# Holding a PDZ Domain: A Nanobody, Swap by Swap

Our target is a PDZ domain-containing protein from Acidipila sp. EB88.

Target sequence: MAEFFGVHTRGGLLVTVVNAGSPAANAGLAAGDVIVRASNRPVNSRSALAHAIRIGKGDAIPLAVLRDHREFILTLLPEKRKKF

Starting nanobody, numbered straight along the chain: QVQLQESGGGLVQAGDSLRLSCAASGRTSSIGIMGWFRQAPGKEREFVAASYVNINYADSVKGRFTISRNNAKNTVYLQMNSLKPEDTAVYYCVAADPLAPVLVGDPRSYAYWGQGTQVTVSS

Modelled complex:
Amino acid sequence: MAEFFGVHTRGGLLVTVVNAGSPAANAGLAAGDVIVRASNRPVNSRSALAHAIRIGKGDAIPLAVLRDHREFILTLLPEKRKKF
Amino acid sequence: QVQLQESGGGLVQAGDSLRLSCAASGRTSSIGIMGWFRQAPGKEREFVAASYVNINYADSVKGRFTISRNNAKNTVYLQMNSLKPEDTAVYYCVAADPLAPVLVGDPRSYAYWGQGTQVTVSS
Repeated sequence: MAEFFGVHTRGGLLVTVVNAGSPAANAGLAAGDVIVRASNRPVNSRSALAHAIRIGKGDAIPLAVLRDHREFILTLLPEKRKKF
Repeated sequence: QVQLQESGGGLVQAGDSLRLSCAASGRTSSIGIMGWFRQAPGKEREFVAASYVNINYADSVKGRFTISRNNAKNTVYLQMNSLKPEDTAVYYCVAADPLAPVLVGDPRSYAYWGQGTQVTVSS
């Protein structure tokens, strides 16, 4: 979750900063994007997104994102399968 | 990897209804978005509807067409009501590669296409 900075809006969670090398960056999330759903749930806050990720148990999380007034589907892969 | 097979097309009169089906086979456990594009003769492929995290429709079909999905059967349906001659086209079922970013209305985002089913609406 802490891989990007975002603010609540009435239309969703506006992404303001995406940390380089993060799962959000790897999914193709960009500043200016508005996340509106994660999996089958509406998202309008960082805590709602964190909850969706936690429920997903490390599995891929599809995001519905508004960019330039169009809908993109991006897939967030949480950092889960690190091995040594 | 994923094969898509449309069915249900045909010739109908304006005002009629028709229901299209698309069954996916192959590596179906990774299918996310499924949807429909259409192409009239001499025109570019046009987005119709898609179902995944959201349901999206082209403005020209809102209120007349309904997309629905049976995930257990890996099948998507397009119920087309109040058909118009302008709806005449080949209808293609589409799906995207797993994990690939998808611009929902852009045909270039979809890696998998069925062979198409003809819908013809006469006056």

Every structure and every outcome here comes from a computer's prediction; nothing has been measured at the bench.

## The CDR3 tip and the CDR2 valine

The first mutant carries two neighboring swaps in CDR3, the nanobody's third binding loop: valine 102 to proline and leucine 103 to tyrosine. The predicted outcome is a complex destabilized by a wide margin, so the start remains the running best. In the start, Val102 pairs backbone to backbone with the target's Ile73 and packs against it, while Leu103 rests on the target's Arg70 and Phe72. In the mutant, neither residue can be placed with confidence. Proline lacks the backbone hydrogen other residues carry, which may disturb that pairing, but the two swaps can't be separated.

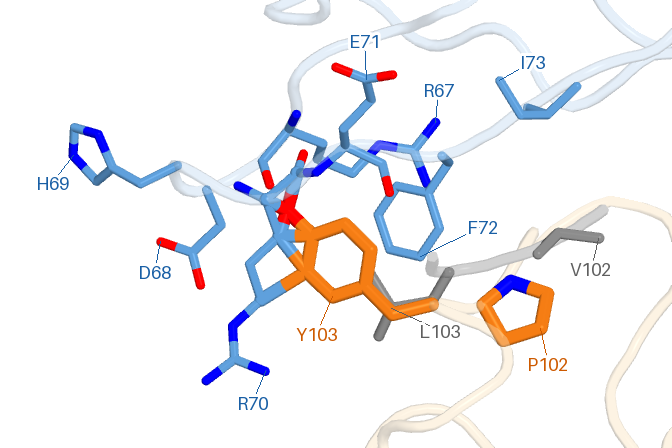
Close-up of valine 102 to proline and leucine 103 to tyrosine, with old side chains gray, new ones orange, and target residues including Arg70, Phe72 and Ile73 blue. In every panel, a dashed line is a polar contact in that particular model; the description keeps to bonds found in a majority of the models.

Next, valine 53 to threonine in CDR2, the second loop, together with leucine 99 to isoleucine in CDR3. Here the pair lowers predicted binding, and by a lot; neither swap is kept. Val53 bonds through its backbone to the target's Arg37 and packs on Arg37, Ser39, Pro62, Ala64 and Ile73. Leu99 packs on the target's Thr75. The model gives no clear placement for either replacement. Threonine is about valine's size but more polar, perhaps a poorer match for the greasy part of that patch.

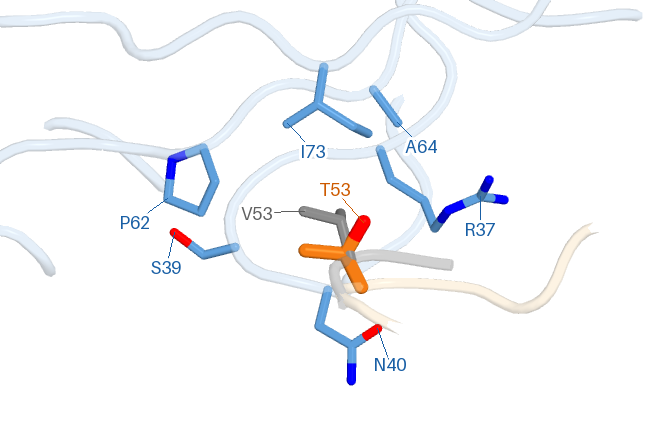
Close-up of valine 53 to threonine, with the target's Arg37, Ser39, Pro62, Ala64 and Ile73 among the residues drawn.

The third mutant combines valine 53 to lysine, asparagine 56 to aspartate and leucine 99 to methionine. According to the prediction, this makes the binder much worse at holding the target, and the start stands. Asn56, also in CDR2, had hydrogen-bonded to the target's Glu71; Val53 and Leu99 had the contacts we just saw. None of the three new residues settles into a trustworthy position. Aspartate would bring a negative charge toward a negative Glu71, a plausible problem, though any of the three could be responsible.

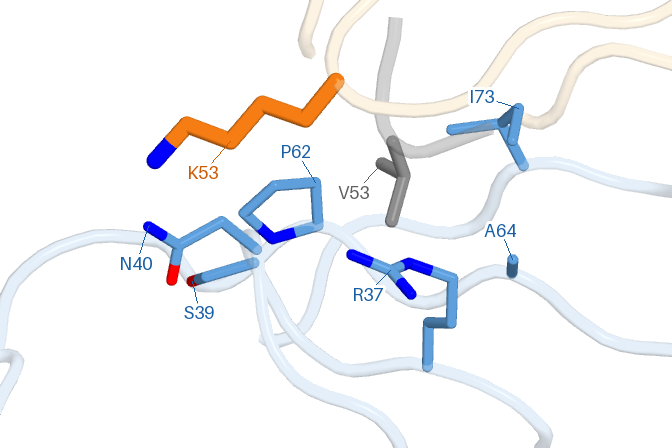
Close-up of valine 53 to lysine, laid onto the earlier design's pose, with the target's Arg37, Pro62, Ala64 and Ile73 among the residues drawn.

Now valine 53 to isoleucine, with leucine 103 to tryptophan. Relative to the running best, this pair seems to favor complex formation with the target, so both swaps are carried forward. Ile53 keeps the backbone bond to Arg37 and packs on the target's Ser39, Pro62, Leu63 and Ala64, giving up Val53's packing on Arg37 and Ile73. Trp103 still covers Arg70 and Phe72 and adds the target's Arg67. Elsewhere in CDR3, Pro98 gains a backbone bond to Thr75, and Pro101 now packs on Phe72. Tryptophan's broad ring probably offers more surface than leucine, but the gain belongs to the pair.

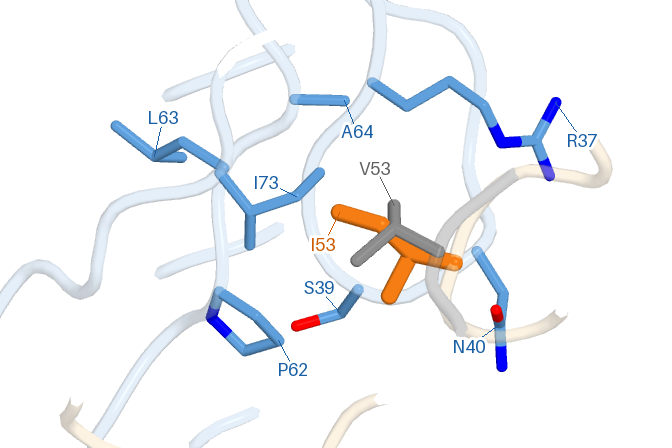
Close-up of valine 53 to isoleucine, with the target's Arg37, Ser39, Pro62, Leu63 and Ala64 among the residues drawn.

## Around the target's Glu71

Asparagine 54 to serine in CDR2 and glycine 105 to arginine in CDR3, versus the running best: stronger, by prediction. Both are kept. Asn54 had packed on and hydrogen-bonded to the target's Arg37 and Glu71. Ser54 keeps only the bond to Glu71, and Arg105, like the glycine before it, makes no steady contact with the target. On paper that is a loss, so the contacts don't explain this improvement.

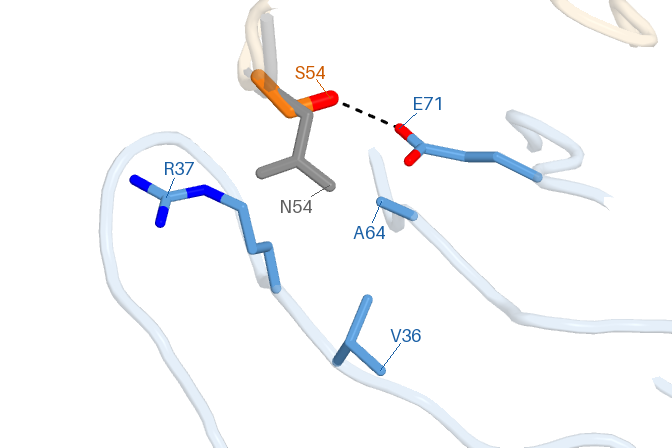
Close-up of asparagine 54 to serine, with the target's Val36, Arg37, Ala64 and Glu71 drawn.

The next mutant takes isoleucine 33 to alanine in CDR1, the first loop, isoleucine 53 back to valine, and tryptophan 103 to glutamate. It is likely a setback, and a large one; all three are dropped. Position 33 has no steady target contact before or after. Val53 keeps its backbone bond to Arg37 and recovers the packing on Arg37 and Ile73, but loses Ser39 and Leu63. Glu103 forms a salt bridge with the target's Arg70, yet gives up Arg67, and Pro101 loses Phe72. Perhaps one charge pair doesn't repay the lost ring surface, though three swaps share the blame.

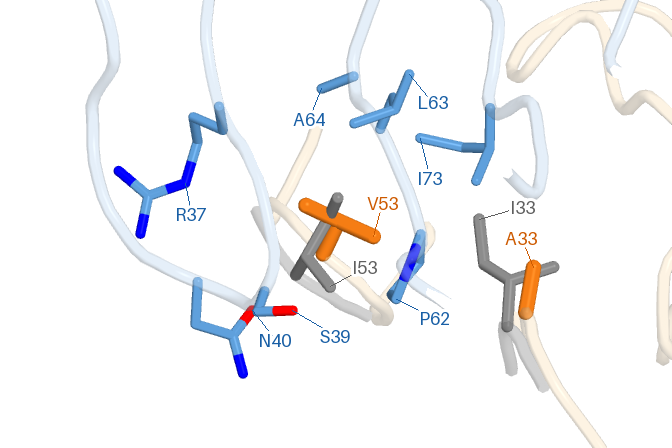
Close-up of isoleucine 53 to valine and isoleucine 33 to alanine, with the target's Arg37, Ser39, Pro62, Leu63 and Ala64 among the residues drawn.

Back in CDR3, we have leucine 99 to threonine and valine 102 to tryptophan. The predicted outcome is a strongly destabilized complex, and the running best stays. Leu99 had packed on Thr75, and Val102 had held its backbone pairing with Ile73. Both contacts become uncertain. Tryptophan is far bulkier than valine and may not fit where the loop runs this close to the target.

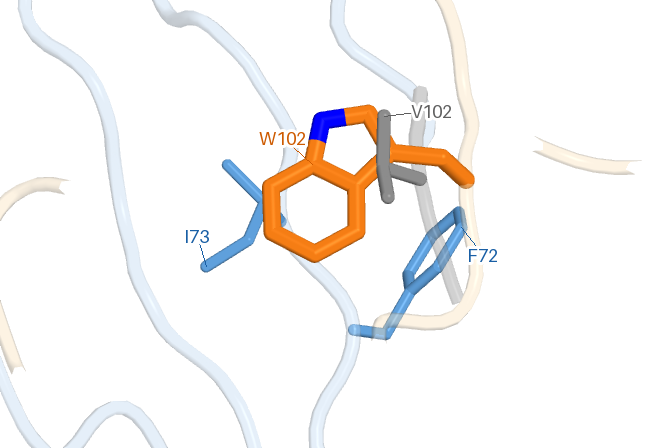
Close-up of valine 102 to tryptophan, laid onto the earlier design's pose, with the target's Phe72 and Ile73 drawn.

In CDR2, isoleucine 55 to glutamate arrives with asparagine 56 to phenylalanine. Here the pair keeps predicted binding about steady, and the running best is left as it was. Position 55 makes no steady target contact either way. Asn56 had hydrogen-bonded to Glu71; Phe56 packs on Glu71 and Ile73 instead. Nearby, Arg105 now packs on Glu71 and forms a salt bridge with it, while Ser54 loses its bond there. These gains and losses may simply offset each other.

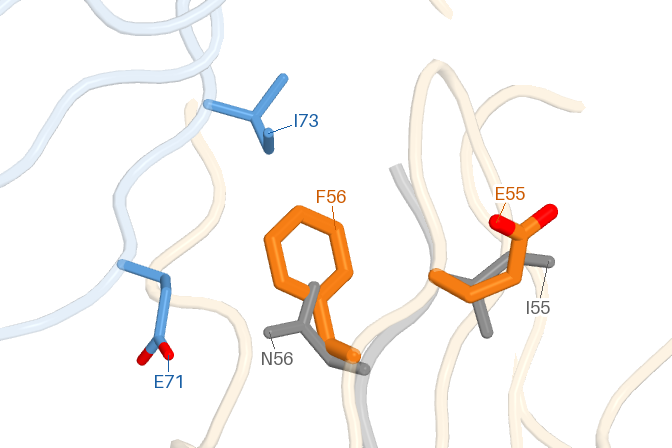
Close-up of asparagine 56 to phenylalanine and isoleucine 55 to glutamate, with the target's Glu71 and Ile73 drawn.

Then serine 54 to glutamine, with leucine 99 to arginine. According to the prediction, the binder becomes much worse at holding the target, and neither swap survives. Ser54 had bonded to Glu71 and Leu99 had packed on Thr75; the replacements have no reliable placement. Glutamine is longer than either serine or the original asparagine, so it may crowd this spot, but the arginine could equally be at fault.

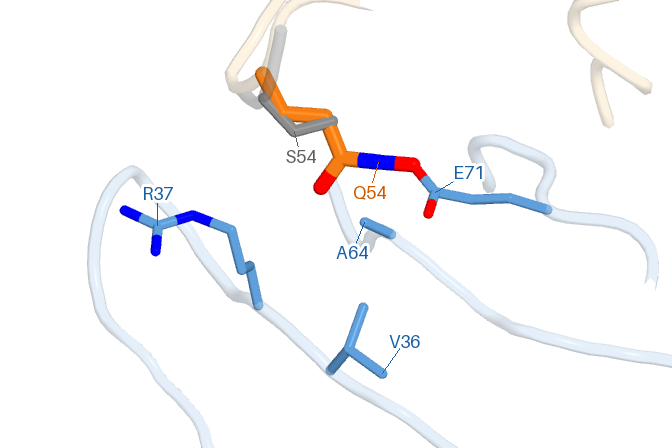
Close-up of serine 54 to glutamine, with the target's Val36, Arg37, Ala64 and Glu71 drawn.

## Along the strand, from Glu71 to Thr75

Isoleucine 53 to phenylalanine comes with valine 104 to isoleucine in CDR3. Relative to the running best, the pair seems to disfavor complex formation, heavily, and is discarded. Ile53 had its backbone bond to Arg37 and its packing on Ser39, Pro62, Leu63 and Ala64. Val104 had paired backbone to backbone with Glu71 while packing on Glu71 and Ile73. Neither new residue is placed with confidence. Phenylalanine's ring may be too large for isoleucine's place, though the change at 104 clouds the reading.

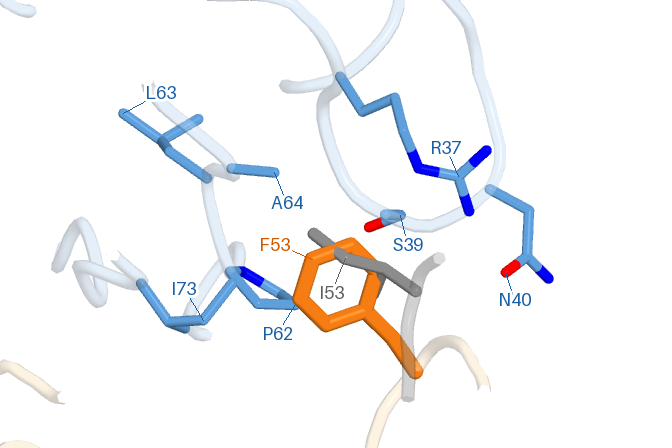
Close-up of isoleucine 53 to phenylalanine, with the target's Arg37, Pro62, Leu63, Ala64 and Ile73 among the residues drawn.

Valine 102 to tryptophan returns, now with aspartate 106 to tyrosine, also in CDR3. Versus the running best: much weaker, by prediction, and nothing is kept. Val102 had its backbone pairing with Ile73, while Asp106 only grazed Arg70. The model can't settle either replacement. Bulk at 102 is again the natural suspect, because Asp106 had little contact to lose.

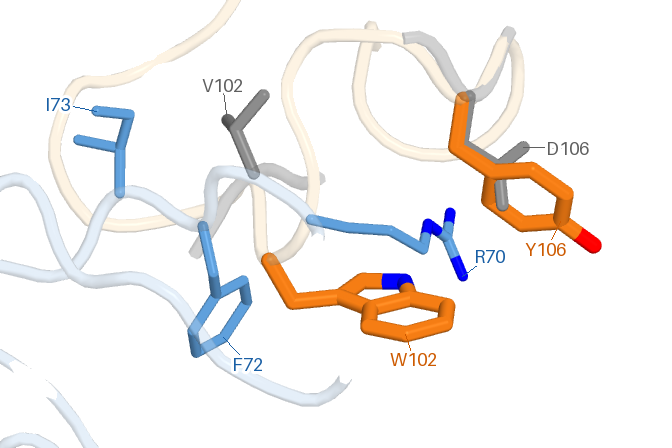
Close-up of valine 102 to tryptophan and aspartate 106 to tyrosine, laid onto the earlier design's pose, with the target's Arg70, Phe72 and Ile73 drawn.

The next mutant joins asparagine 56 to phenylalanine with two CDR3 swaps, proline 98 to phenylalanine and proline 101 to arginine. It is likely an improvement, and all three go forward. Phe56 trades Asn56's hydrogen bond for packing on Glu71. Phe98 keeps the backbone bond to Thr75. Arg101 still packs on Phe72, and its side chain now hydrogen-bonds to the backbone of the target's Asn26 and Ala27. Arg105 packs on and salt-bridges Glu71, while Ser54 shifts its bond from Glu71 to Arg37. Arginine's long, polar side chain plausibly helps by reaching that exposed backbone, but no mutant isolates it.

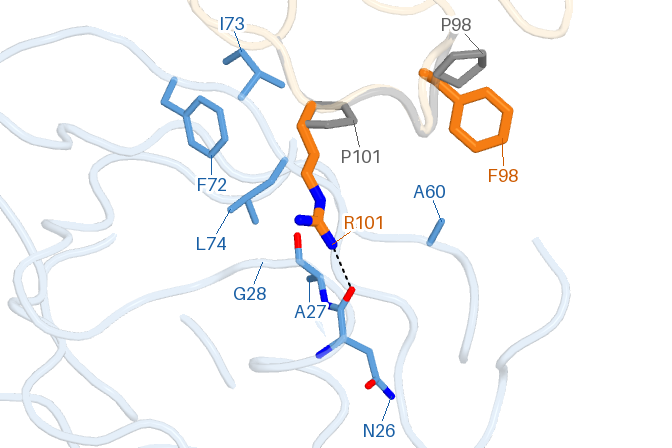
Close-up of proline 101 to arginine and proline 98 to phenylalanine, with the target's Asn26, Ala27, Phe72 and Ile73 among the residues drawn.

## Both loops together

Tyrosine 52 to arginine in CDR2 pairs with valine 102 to alanine. The predicted outcome is a badly destabilized complex, and the running best holds. Tyr52 had packed on the target's Pro62 and Ile73, and Val102 had kept its backbone pairing with Ile73; both new residues lack a dependable position. Arginine puts a charge where an aromatic ring had lain on greasy neighbors, a likely mismatch, though alanine's part is unknown.

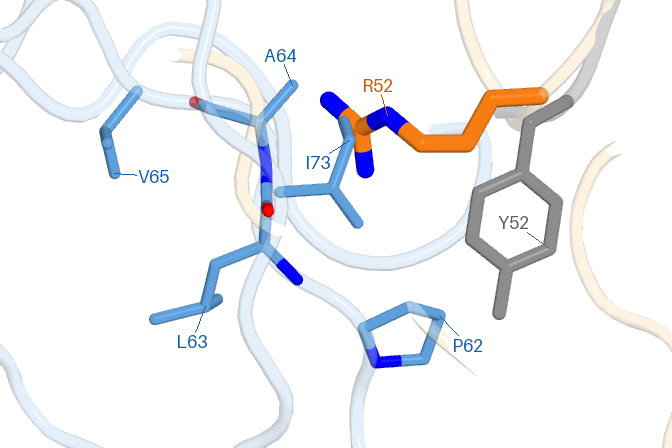
Close-up of tyrosine 52 to arginine, laid onto the earlier design's pose, with the target's Pro62, Leu63, Ala64 and Ile73 among the residues drawn.

Three CDR3 swaps follow: valine 102 to phenylalanine, tryptophan 103 to aspartate and aspartate 106 to glutamine. Here the trio lowers predicted binding sharply, and none is retained. Trp103 had covered Arg67, Arg70 and Phe72; Val102 had its pairing with Ile73, and Asp106 its faint touch on Arg70. All three replacements are left without a clear pose. Aspartate is too small to replace tryptophan's surface, which may matter here, but the swaps come as a set.

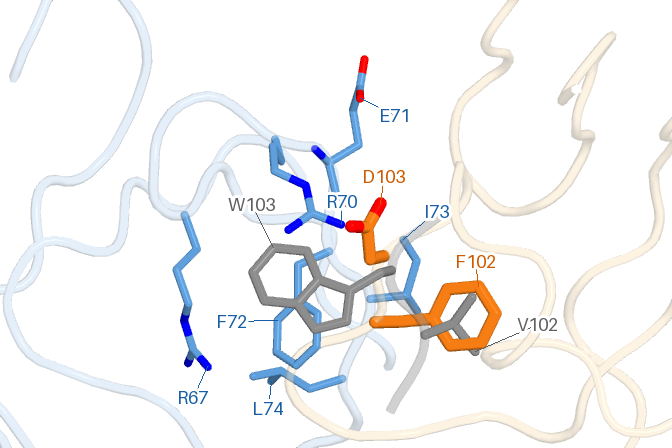
Close-up of tryptophan 103 to aspartate and valine 102 to phenylalanine, laid onto the earlier design's pose, with the target's Arg67, Arg70, Phe72 and Ile73 among the residues drawn.

Now isoleucine 53 to tyrosine, tryptophan 103 to phenylalanine and valine 104 to serine. According to the prediction, the binder is much worse at holding the target, and the running best is unchanged. The swaps touch Ile53's patch from Ser39 to Ala64, Trp103's cover over Arg67, Arg70 and Phe72, and Val104's packing on Glu71 and Ile73. No replacement has a confident placement. Serine is smaller and more polar than valine, so it may pack poorly on Ile73, but it is one suspect of three.

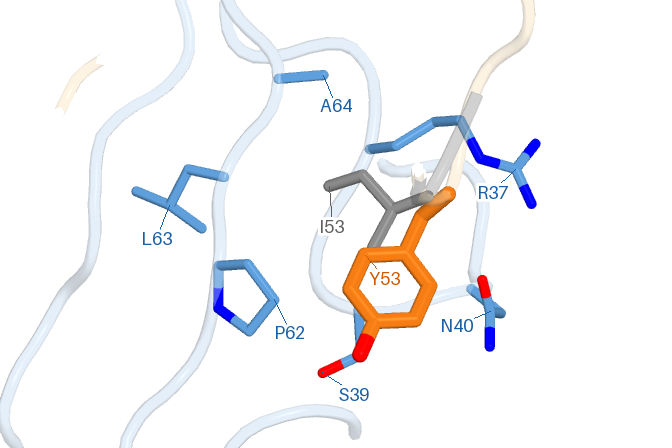
Close-up of isoleucine 53 to tyrosine, laid onto the earlier design's pose, with the target's Arg37, Ser39, Pro62, Leu63 and Ala64 among the residues drawn.

Leucine 99 to isoleucine, arginine 101 to asparagine and valine 104 to leucine come next. Relative to the running best, they seem to disfavor complex formation strongly, and all are dropped. This time the new contacts are visible. Ile99 still packs on Thr75. Leu104 keeps its backbone pairing with Glu71 and its packing there, but loses Ile73. Asn101 stays on Phe72 but loses the bonds to the backbone of Asn26 and Ala27. Ser54 also loses Arg37, and Arg105 no longer packs on Glu71. Asparagine is probably too short to reach as arginine did, though the blame is shared.

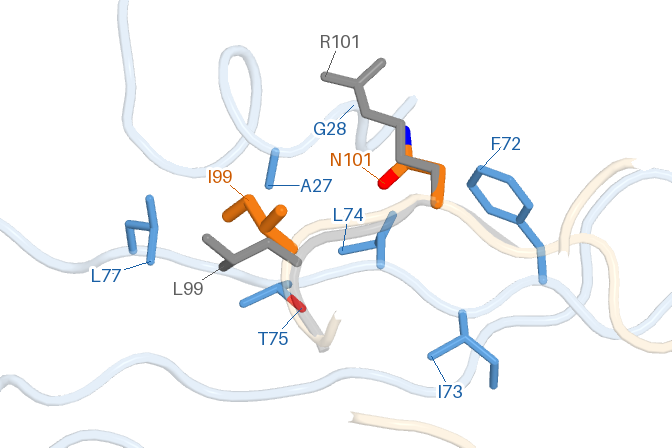
Close-up of arginine 101 to asparagine and leucine 99 to isoleucine, with the target's Ala27, Phe72, Ile73 and Thr75 among the residues drawn.

Isoleucine 53 to glutamate, with tryptophan 103 to phenylalanine, versus the running best: much weaker, by prediction. Neither is kept. Ile53's contacts with Arg37, Ser39, Pro62, Leu63 and Ala64 become uncertain, as do Trp103's with Arg67, Arg70 and Phe72. A negative charge sits badly among proline, leucine and alanine, a reasonable explanation, but phenylalanine 103 has not been tested alone.

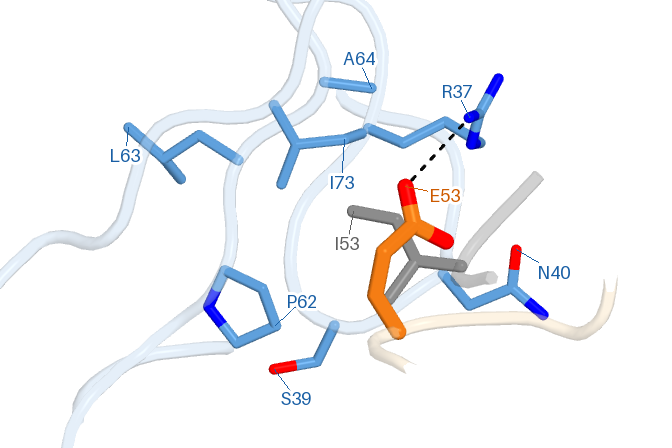
Close-up of isoleucine 53 to glutamate, with the target's Arg37, Pro62, Leu63, Ala64 and Ile73 among the residues drawn.

The overall best is therefore the mutant that brought in Phe56, Phe98 and Arg101, on top of Ile53, Ser54, Trp103 and Arg105. It is predicted to bind far better than the start.

Final design: QVQLQESGGGLVQAGDSLRLSCAASGRTSSIGIMGWFRQAPGKEREFVAASYISIFYADSVKGRFTISRNNAKNTVYLQMNSLKPEDTAVYYCVAADFLARVWVRDPRSYAYWGQGTQVTVSS

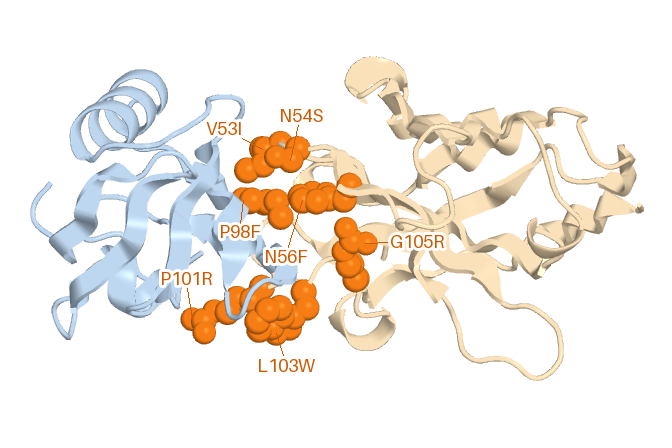
The whole final complex, with the target pale blue, the binder pale orange, and the side chains that differ from the start as orange spheres.

## What this target wants from a binder

The predictions favor a nanobody that grips with CDR2 and CDR3 together. At 53, they favor a compact, branched, greasy side chain against the target's Pro62, Leu63 and Ala64: isoleucine sits in the best design, while polar, charged and ring-bearing replacements all appear in mutants that fall far behind. Tyr52 is best left as an aromatic on Pro62 and Ile73, and position 54 seems to want something short and polar.

In CDR3, the safest course is to keep Leu99, Val102 and Val104, which line up along the target's strand from Thr75 to Glu71. Every mutant that alters one of them does much worse, though always with other swaps aboard. At 103, tryptophan is favored over Arg67, Arg70 and Phe72; acidic residues there coincide with large losses.

Arginine looks useful at 101, for the backbone of Asn26 and Ala27, and at 105, opposite Glu71. Phenylalanine at 56 is acceptable, and its value may depend on its companions; an acidic residue facing Glu71 is best avoided. Since nearly every verdict covers several swaps at once, single swaps would be the fairest next test of these lessons.